# Nanobody substitutions against a YhcH/YjgK/YiaL family protein

The target is a YhcH/YjgK/YiaL family protein from Treponema lecithinolyticum.

Target sequence: MIFDTLENLSKYEAVLSGVKEAVRVLKETDLKSLEKGSYETQNKCCKYNINEYTSANDKRFEIHKKAADIQIVLSGTEKMEYLPRSFASRAGEYDEKKDVAFFEASGSLSFTAEPGFFVIFFPGEPHRPGLCAQNPEKIKKVIFKIIAE

Starting nanobody, numbered sequentially: QVQLQESGGGLVQAGGSLTLSCAVSGLTVRLLSMGWFRQAPGKEREFVAAINLVFGETYYTDSVKGRFTISRDNAKNTVFLQMNSLKPEDTAVYYCAAARVLIPKFASREEYYDYWGQGTQVTVSS

Modelled complex:
């Protein structure tokens, strides 16, 4: 898991191949004005979702086996939780179509995500996004889904 | 709270130059973009220029391209608008604006800017 300021995102191009495309999209696309949905990029291994939701504390931990996530809050503030990869064995039934499995747990690391930051969750890393930082709040977020070639 | 203060406006002859400054104080949140807007008498406020503070990208309305340059100092607390080859149609009140979001291509949308200065008058005489 990587959590850092957006100014530093391009420094991780060698760590995750989709970072370069994510930076290009952030520079060229008015993401805040896009409707929620799924979008393609010039890189076949990089797609992104525009999500809109209200933060809530009834979220479960989730794991992706295929995709790495680059999550960037566009408006609002949410809390996210993280567990080390070794906890991934507690996951329930894996949904191959959605690339997700869920489980109940308490996070060992929590942090606040807001505009100006990014987080990278690598495949197999349990994460619990969309939690209330204080009160329920409207969130708009971009999630880049990066799949290895 | 975040406050923006413009300076450097004034009266100048056509073909002349001015540099506007926007000082930022009371920073309690990260600013991701800054820009300049202008409003001529009897007209709607219009976009002039913006800078993406994360990636350093700059954007200009067509009527000022090649004449105006937006920049920031190394201290990151001041943004400038260098205005060259001024024309009478550049006469307006110039507003500095700042946003908590990235504004790459659509910097002309005022609703993305969270903070606004009071404005500084630029008058270009013919």
């Amino acid at each position: 898991m990587i959590f850092d300021t957006l100014e530093n995102l391009s420094k991780y191009e060698a760590v995750l191949s989709g970072v370069k495309e994510a930076v290009r999209v952030l520079k060229e696309t008015d993401l805040k004005s896009l409707e929620k949905g799924s979008y393609e990029t010039q890189n076949k291994c990089c797609k992104y979702n525009i999500n809109e939701y209200t933060s809530a504390n009834d979220k479960r931990f989730e794991i992706h086996k295929k995709a790495a996530d680059i999550q960037i809050v566009l408006s609002g503030t949410e809390k996210m939780e993280y567990l080390p990869r070794s906890f991934a064995s507690r996951a329930g039934e894996y949904d191959e179509k959605k690339d997700v499995a869920f489980f109940e747990a308490s996070g060992s690391l929590s942090f606040t995500a807001e505009p100006g930051f990014f987080v990278i969750f690598f495949p197999g890393e349990p994460h619990r996004p969309g939690l209330c930082a204080q009160n329920p709040e409207k969130i708009k977020k971009v999630i880049f889904k990066i799949i290895a070639e | 709270q975040v406050q923006l203060q413009e300076s450097g406006g004034g009266l100048v002859q056509a073909g002349g130059s001015l540099t506007l400054s926007c000082a930022v104080s009371g920073l309690t949140v990260r600013l991701l973009s800054m820009g300049w807007f202008r409003q001529a008498p009897g007209k709607e406020r219009e976009f002039v220029a913006a800078i993406n503070l994360v990636f350093g990208e700059t954007y200009y309305t067509d009527s000022v391209k090649g004449r105006f340059t937006i920049s920031r100092d190394n201290a990151k607390n001041t943004v400038f608008l260098q205005m060259n080859s001024l024309k009478p149609e550049d006469t307006a009140v110039y507003y500095c604006a700042a946003a908590r979001v990235l504004i790459p291509k659509f910097a002309s949308r005022e609703e993305y800017y969270d903070y606004w200065g009071q404005g500084t008058q630029v008058t270009v005489s013919s």

All structures and binding outcomes here are computed predictions, not measurements.

## CDR3 and the target's Lys27–Asp30 stretch

Problem: The binder's Pro104 grazes target Thr29, and Tyr113 has no steady contact. What does p.Pro104Val/p.Tyr113Phe do?

Solution: The modelled interface improves greatly, making this mutant the best design so far. Val104 packs against target Glu28, Thr29 and Asp30, and binder Ala107 reaches Asp30. Phe113 stays off the target, so valine's branched side chain is the likelier cause, though it is not tested alone.

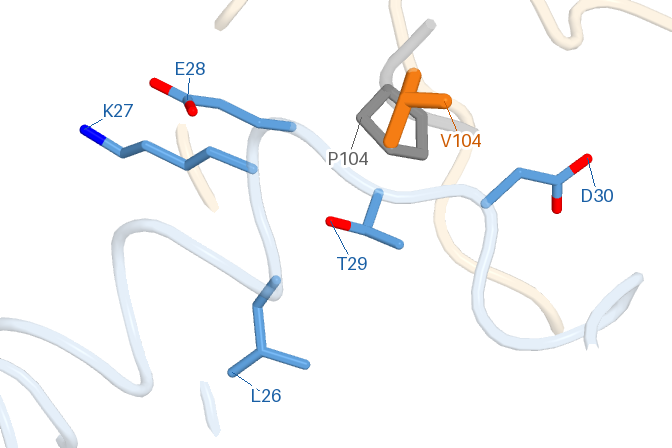
The p.Pro104Val site beside target Glu28, Thr29 and Asp30, with the old side chain gray, the new one orange and target residues blue. Throughout, dashed lines are the polar contacts of just the one model drawn; the text counts only contacts that most of the models share.

Problem: Binder Glu57 forms a salt bridge with target Lys27, while Phe106 and Glu111 lack steady contacts. What follows from p.Glu57Ser/p.Phe106Ser/p.Glu111Ser?

Solution: The modelled interface improves, and all three serines are carried forward. The salt bridge is gone, and only Ser106 even brushes the target, at Asp30. The bridge appears dispensable, but the contacts do not explain the gain.

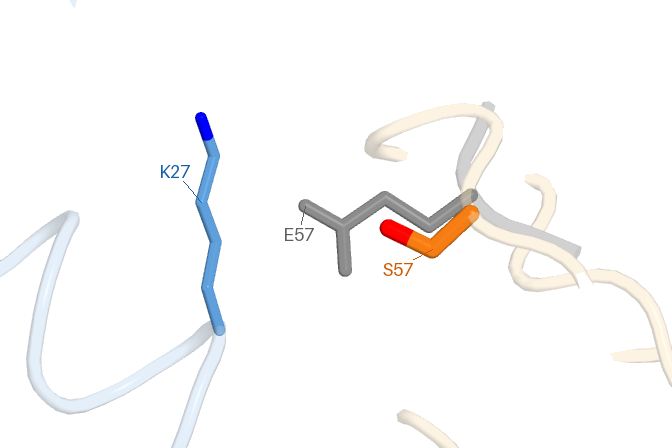
The p.Glu57Ser site next to target Lys27.

## Contacts across CDR1, CDR2 and CDR3

Problem: Binder Arg30 pairs with target Glu7, hydrogen-bonds to the Gly116 backbone and packs against Thr5, Gly116 and Phe117. Binder Val101 rests on target Lys32. How does p.Arg30Met/p.Val101Glu fare?

Solution: The modelled interface deteriorates sharply. Met30 keeps the packing but cannot make arginine's polar bonds. Glu101 gains a salt bridge to target Lys32, while binder Tyr112 loses that lysine and Val54 loses target Glu7. The new charge pair seemingly cannot offset these losses.

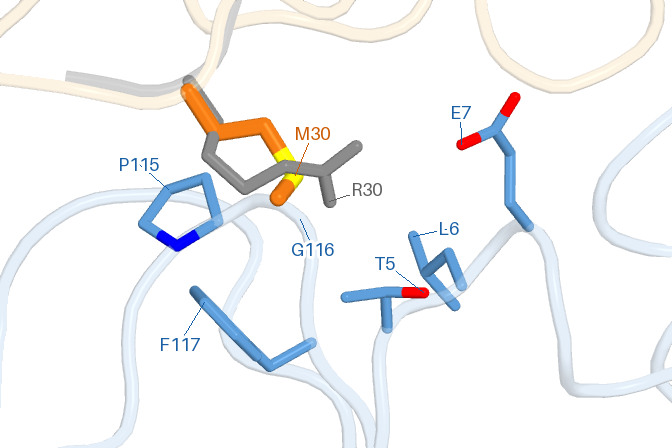
The p.Arg30Met site among target Thr5, Glu7, Gly116 and Phe117.

Problem: Binder Ser57 has no steady contact, and Val104 lies along target Glu28 to Asp30. What happens with p.Ser57Glu/p.Val104Pro?

Solution: A large deterioration of the modelled interface follows. Glu57 regains its bridge to target Lys27, but Pro104 misses Glu28. Binder Arg100 also loses its salt bridge to target Glu114, and Tyr112 leaves target Lys32, suggesting that CDR3 sits differently.

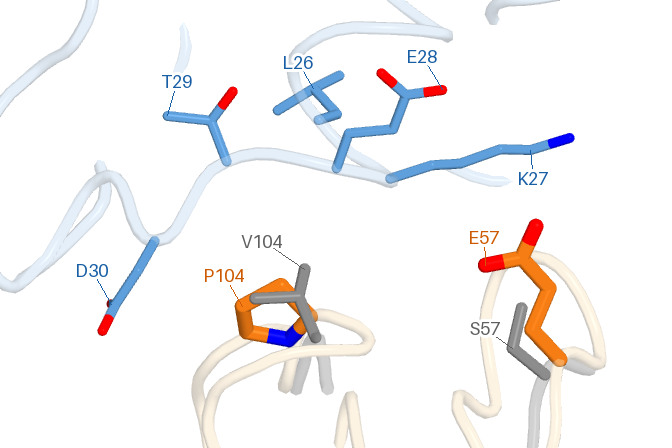
The p.Val104Pro/p.Ser57Glu substitutions with target Lys27 to Asp30.

Problem: Binder Val104 covers that same stretch, and Ala107 now has no steady contact. What is the effect of p.Val104Gly/p.Ala107Ser?

Solution: Here the modelled interface deteriorates markedly. Gly104 only skims target Thr29 and Asp30, and Ser107 skims Asp30. The binder also loses Arg100's salt bridge, Arg30's packing on target Phe117 and Tyr112's packing on target Asp30. Glycine, flexible and without a side chain, probably leaves the loop poorly supported.

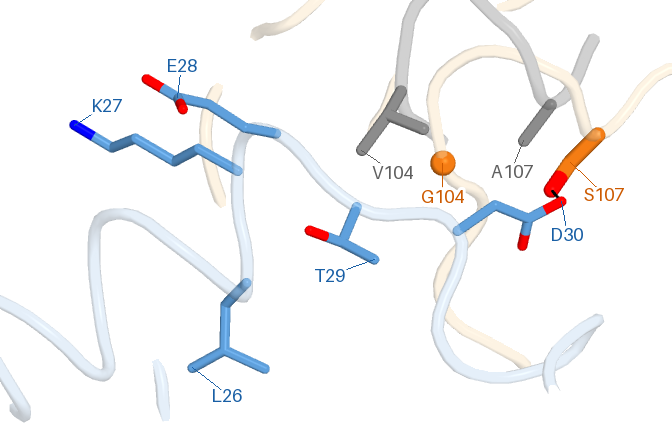
The p.Val104Gly/p.Ala107Ser substitutions near target Glu28 to Asp30.

Problem: Binder Leu32 packs against target Pro115 and Gly116, and Leu53 lightly touches Glu7. What comes of p.Leu32Ile/p.Leu53Asp?

Solution: The modelled interface deteriorates. Ile32 keeps only Gly116, and Asp53 puts a negative charge near the acidic Glu7; either could be responsible. Binder Arg100 gains a hydrogen bond to target Thr77, but Val54 loses target Glu7 and Val104 loses Glu28 and Thr29.

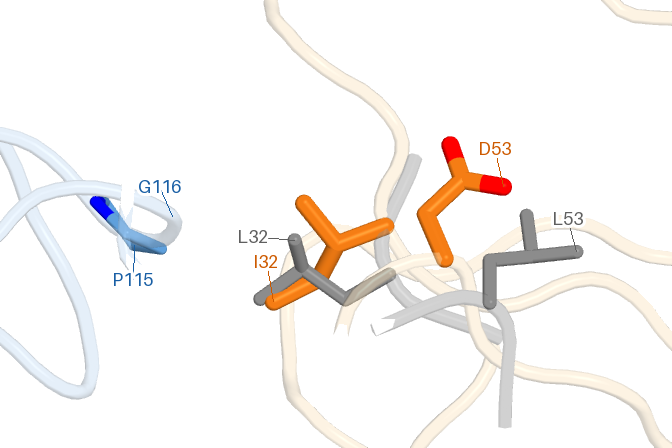
The p.Leu32Ile/p.Leu53Asp substitutions with target Pro115 and Gly116.

Problem: Binder Leu53 brushes target Glu7, and Phe55 lies against Val23, Leu26 and Lys27 on a target helix. What does p.Leu53Gln/p.Phe55Arg do?

Solution: The modelled interface deteriorates severely, and the binder cannot be placed reliably, so its contacts are unknown. Arginine plausibly suits this hydrophobic patch poorly and may repel Lys27, although Gln53 could contribute.

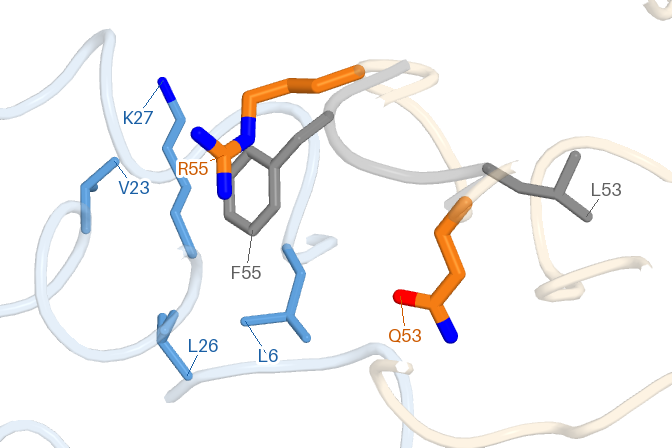
The p.Phe55Arg/p.Leu53Gln mutant laid onto the earlier design's pose, by target Val23, Leu26 and Lys27.

## Binder residues near the target's Val23–Ser33 segment

Problem: Binder Val104 packs along target Glu28 to Asp30, Ser106 grazes Asp30, and Ser111 has no steady contact. How does p.Val104Pro/p.Ser106Phe/p.Ser111Glu compare?

Solution: The result is a steep deterioration of the modelled interface. Pro104 again misses target Glu28, neither Phe106 nor Glu111 holds a contact, and binder Arg100 loses its salt bridge. Proline is a recurring suspect, though the other reversions may matter.

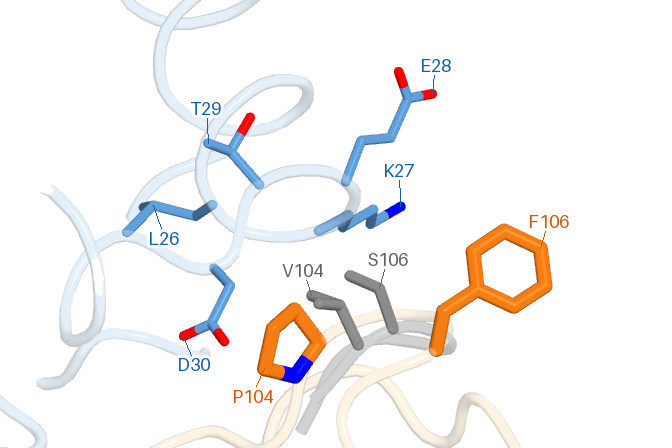
The p.Val104Pro/p.Ser106Phe substitutions beside target Glu28 to Asp30.

Problem: Binder Arg109 just reaches target Asp30 and Ser33, while Val104 spans Glu28 to Asp30. What about p.Val104Pro/p.Arg109Lys?

Solution: The modelled interface deteriorates greatly. Pro104 retains only Asp30, and Lys109 has no steady contact. Since lysine preserves the charge at a marginal position, the loss of valine's packing is the more plausible cause.

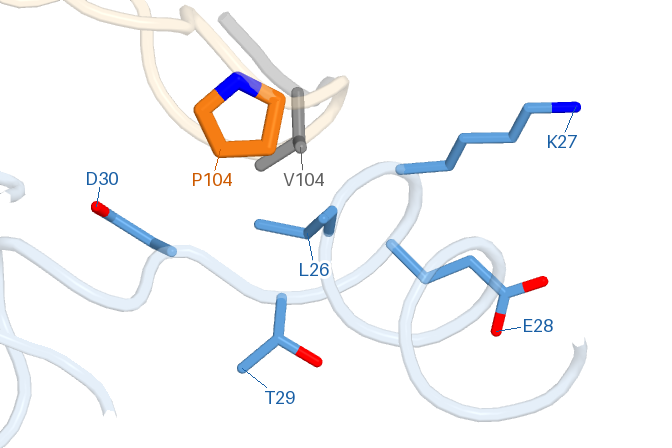
The p.Val104Pro site alongside target Glu28 to Asp30.

Problem: Binder Phe55 covers target Val23, Leu26 and Lys27, and Arg109 skims Asp30 and Ser33. What results from p.Phe55Thr/p.Arg109Asp?

Solution: The modelled interface deteriorates heavily, leaving no trustworthy pose. Threonine, like arginine earlier, probably cannot replace the broad nonpolar face of the ring. Asp109 may also be repelled by target Asp30.

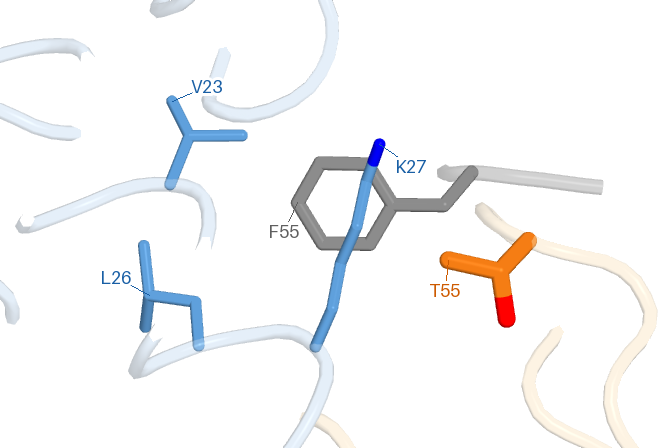
The p.Phe55Thr site facing target Val23, Leu26 and Lys27.

Problem: Binder Ala107 has no steady contact, and Arg109 lightly touches target Asp30 and Ser33. How does p.Ala107Ser/p.Arg109Pro fare?

Solution: The modelled interface improves, and this mutant becomes the best design so far. Neither new residue holds a contact, so the cause is unclear; proline may stiffen the loop in a useful shape. Ser107 is evidently acceptable here, which points further to glycine in the earlier p.Val104Gly/p.Ala107Ser result.

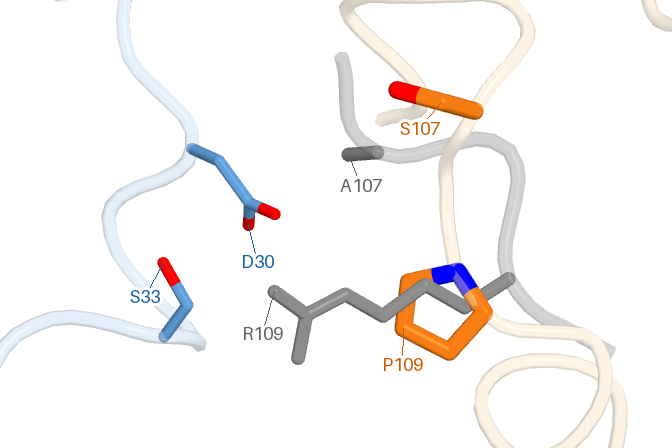
The p.Arg109Pro/p.Ala107Ser substitutions near target Asp30 and Ser33.

## Binder positions 100–102 and the surrounding interface

Problem: Binder Val101 packs against target Lys32, and Leu102 against target Leu26. What does p.Val101Tyr/p.Leu102Glu do?

Solution: There is a large deterioration of the modelled interface. Tyr101 keeps the packing and adds hydrogen bonds to target Asp30 and the backbone of Leu31 and Lys32. However, Glu102 hardly reaches target Leu6 and Leu26, and binder Val104 loses target Lys27 and Glu28. A charge beside those leucines may cost more than the added bonds return.

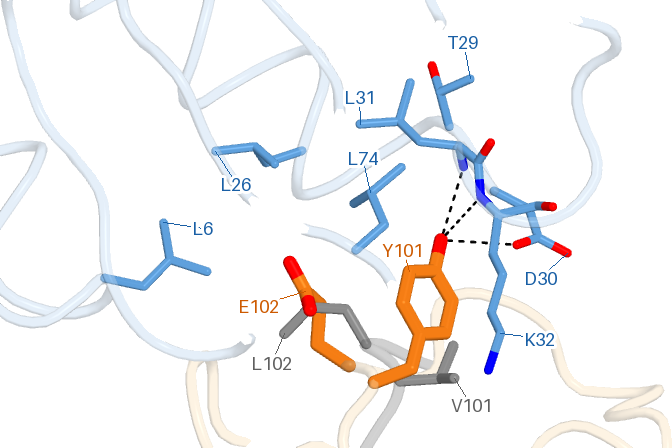
The p.Val101Tyr/p.Leu102Glu substitutions among target Leu6, Leu26 and Asp30 to Lys32.

Problem: Binder Tyr59 grazes target Lys27, while Arg100 pairs with target Glu114 and packs against Pro115. What follows from p.Tyr59Asn/p.Arg100Gly?

Solution: The modelled interface deteriorates sharply. Asn59 has no steady contact, Gly100 merely brushes Pro115, and binder Val104 loses target Lys27. Removing arginine's charge and long side chain likely matters most, since Tyr59 touched so little.

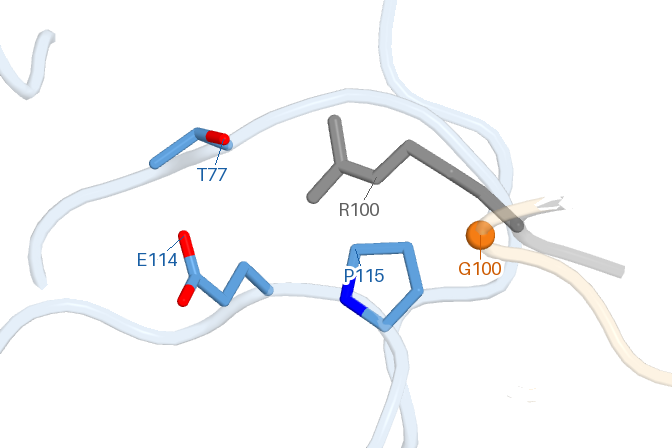
The p.Arg100Gly site with target Thr77, Glu114 and Pro115.

Problem: Binder Leu53 skims target Glu7, Val54 packs against target Leu6 and Glu7, and Leu102 meets target Leu26. What is the effect of p.Leu53Ile/p.Val54Leu/p.Leu102Ser?

Solution: With no dependable pose, the modelled interface deteriorates severely. The CDR2 substitutions stay hydrophobic, whereas small, polar Ser102 would give up leucine's packing. That makes it the leading suspect, although Leu54 could crowd its site.

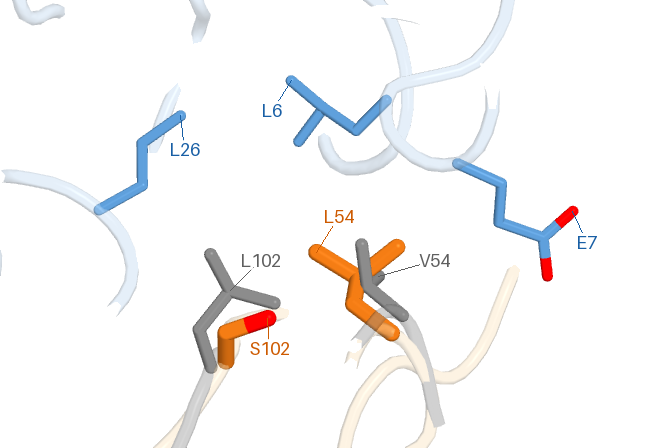
The p.Val54Leu/p.Leu102Ser substitutions near target Leu6, Glu7 and Leu26.

Problem: Binder Leu102 rests on target Leu26. Binder Tyr112 hydrogen-bonds to target Asp30 and packs against Asp30 and Lys32. What happens with p.Leu102Thr/p.Tyr112Trp?

Solution: The modelled interface deteriorates markedly, and the binder's placement becomes uncertain. Threonine is shorter and more polar than leucine, and tryptophan is bulkier than tyrosine and lacks its hydroxyl. Either could disturb the fit.

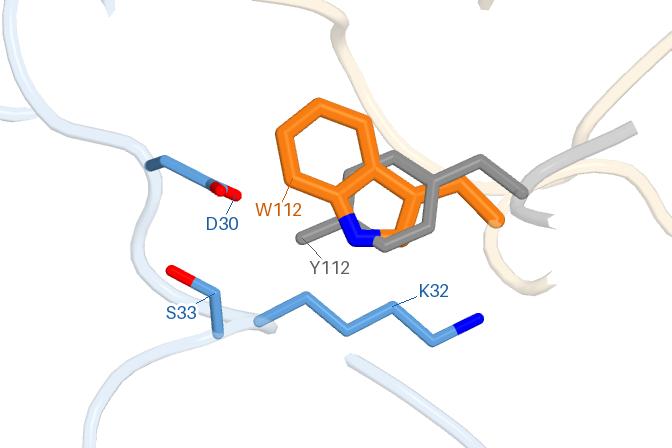
The p.Tyr112Trp site beside target Asp30, Lys32 and Ser33.

Problem: Binder Leu32 contacts target Pro115 and Gly116, Val104 spans target Lys27 to Asp30, and Tyr112 engages target Asp30 and Lys32. How does p.Leu32Phe/p.Val104Tyr/p.Tyr112Leu compare?

Solution: The modelled interface deteriorates greatly, with no reliable pose to inspect. Aromatic rings may be too large at binder positions 32 and 104, and Leu112 cannot make tyrosine's hydrogen bond. These effects cannot be separated.

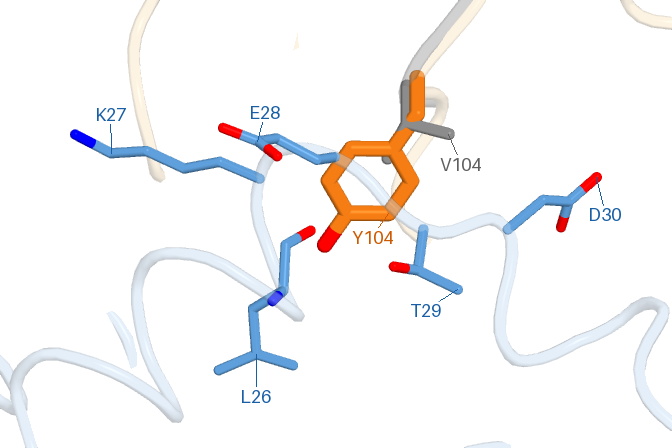
The p.Val104Tyr site, with the mutant laid onto the earlier design's pose, beside target Lys27 to Asp30.

## What this target wants from a binder

The best design overall carries p.Glu57Ser/p.Pro104Val/p.Phe106Ser/p.Ala107Ser/p.Arg109Pro/p.Glu111Ser/p.Tyr113Phe. Its modelled interface is confidently predicted and improves greatly on the start.

Final sequence: QVQLQESGGGLVQAGGSLTLSCAVSGLTVRLLSMGWFRQAPGKEREFVAAINLVFGSTYYTDSVKGRFTISRDNAKNTVFLQMNSLKPEDTAVYYCAAARVLIVKSSSPESYFDYWGQGTQVTVSS

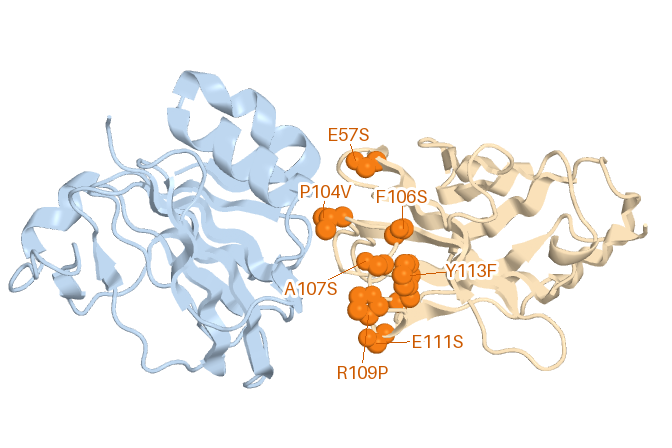
The whole final complex, with the target pale blue, the binder pale orange and side chains that differ from the start as orange spheres.

The predictions favor a compact, branched valine at binder position 104, lying along target Lys27 to Asp30; every mutant placing proline, glycine or tyrosine there fares far worse. They also favor hydrophobic side chains at Phe55 and Leu102 against the helix bearing target Leu26. Further packing comes from binder Val54 on target Leu6 and Glu7, binder Leu32 on target Pro115 and Gly116, and Val101 on target Lys32.

The favored polar anchors are binder Arg30, reaching target Glu7 and the Gly116 backbone, Arg100, paired with target Glu114, and Tyr112, hydrogen-bonded to target Asp30. Binder positions 57, 106, 107 and 111 accept serine, and 109 accepts proline, with little or no target contact.

Because substitutions come in groups, each single preference is an inference. Taken together, the predictions argue against polar or charged residues at binder positions 55 and 102, against removing either anchoring arginine, and against gaining a salt bridge or hydrogen bond at the expense of existing packing.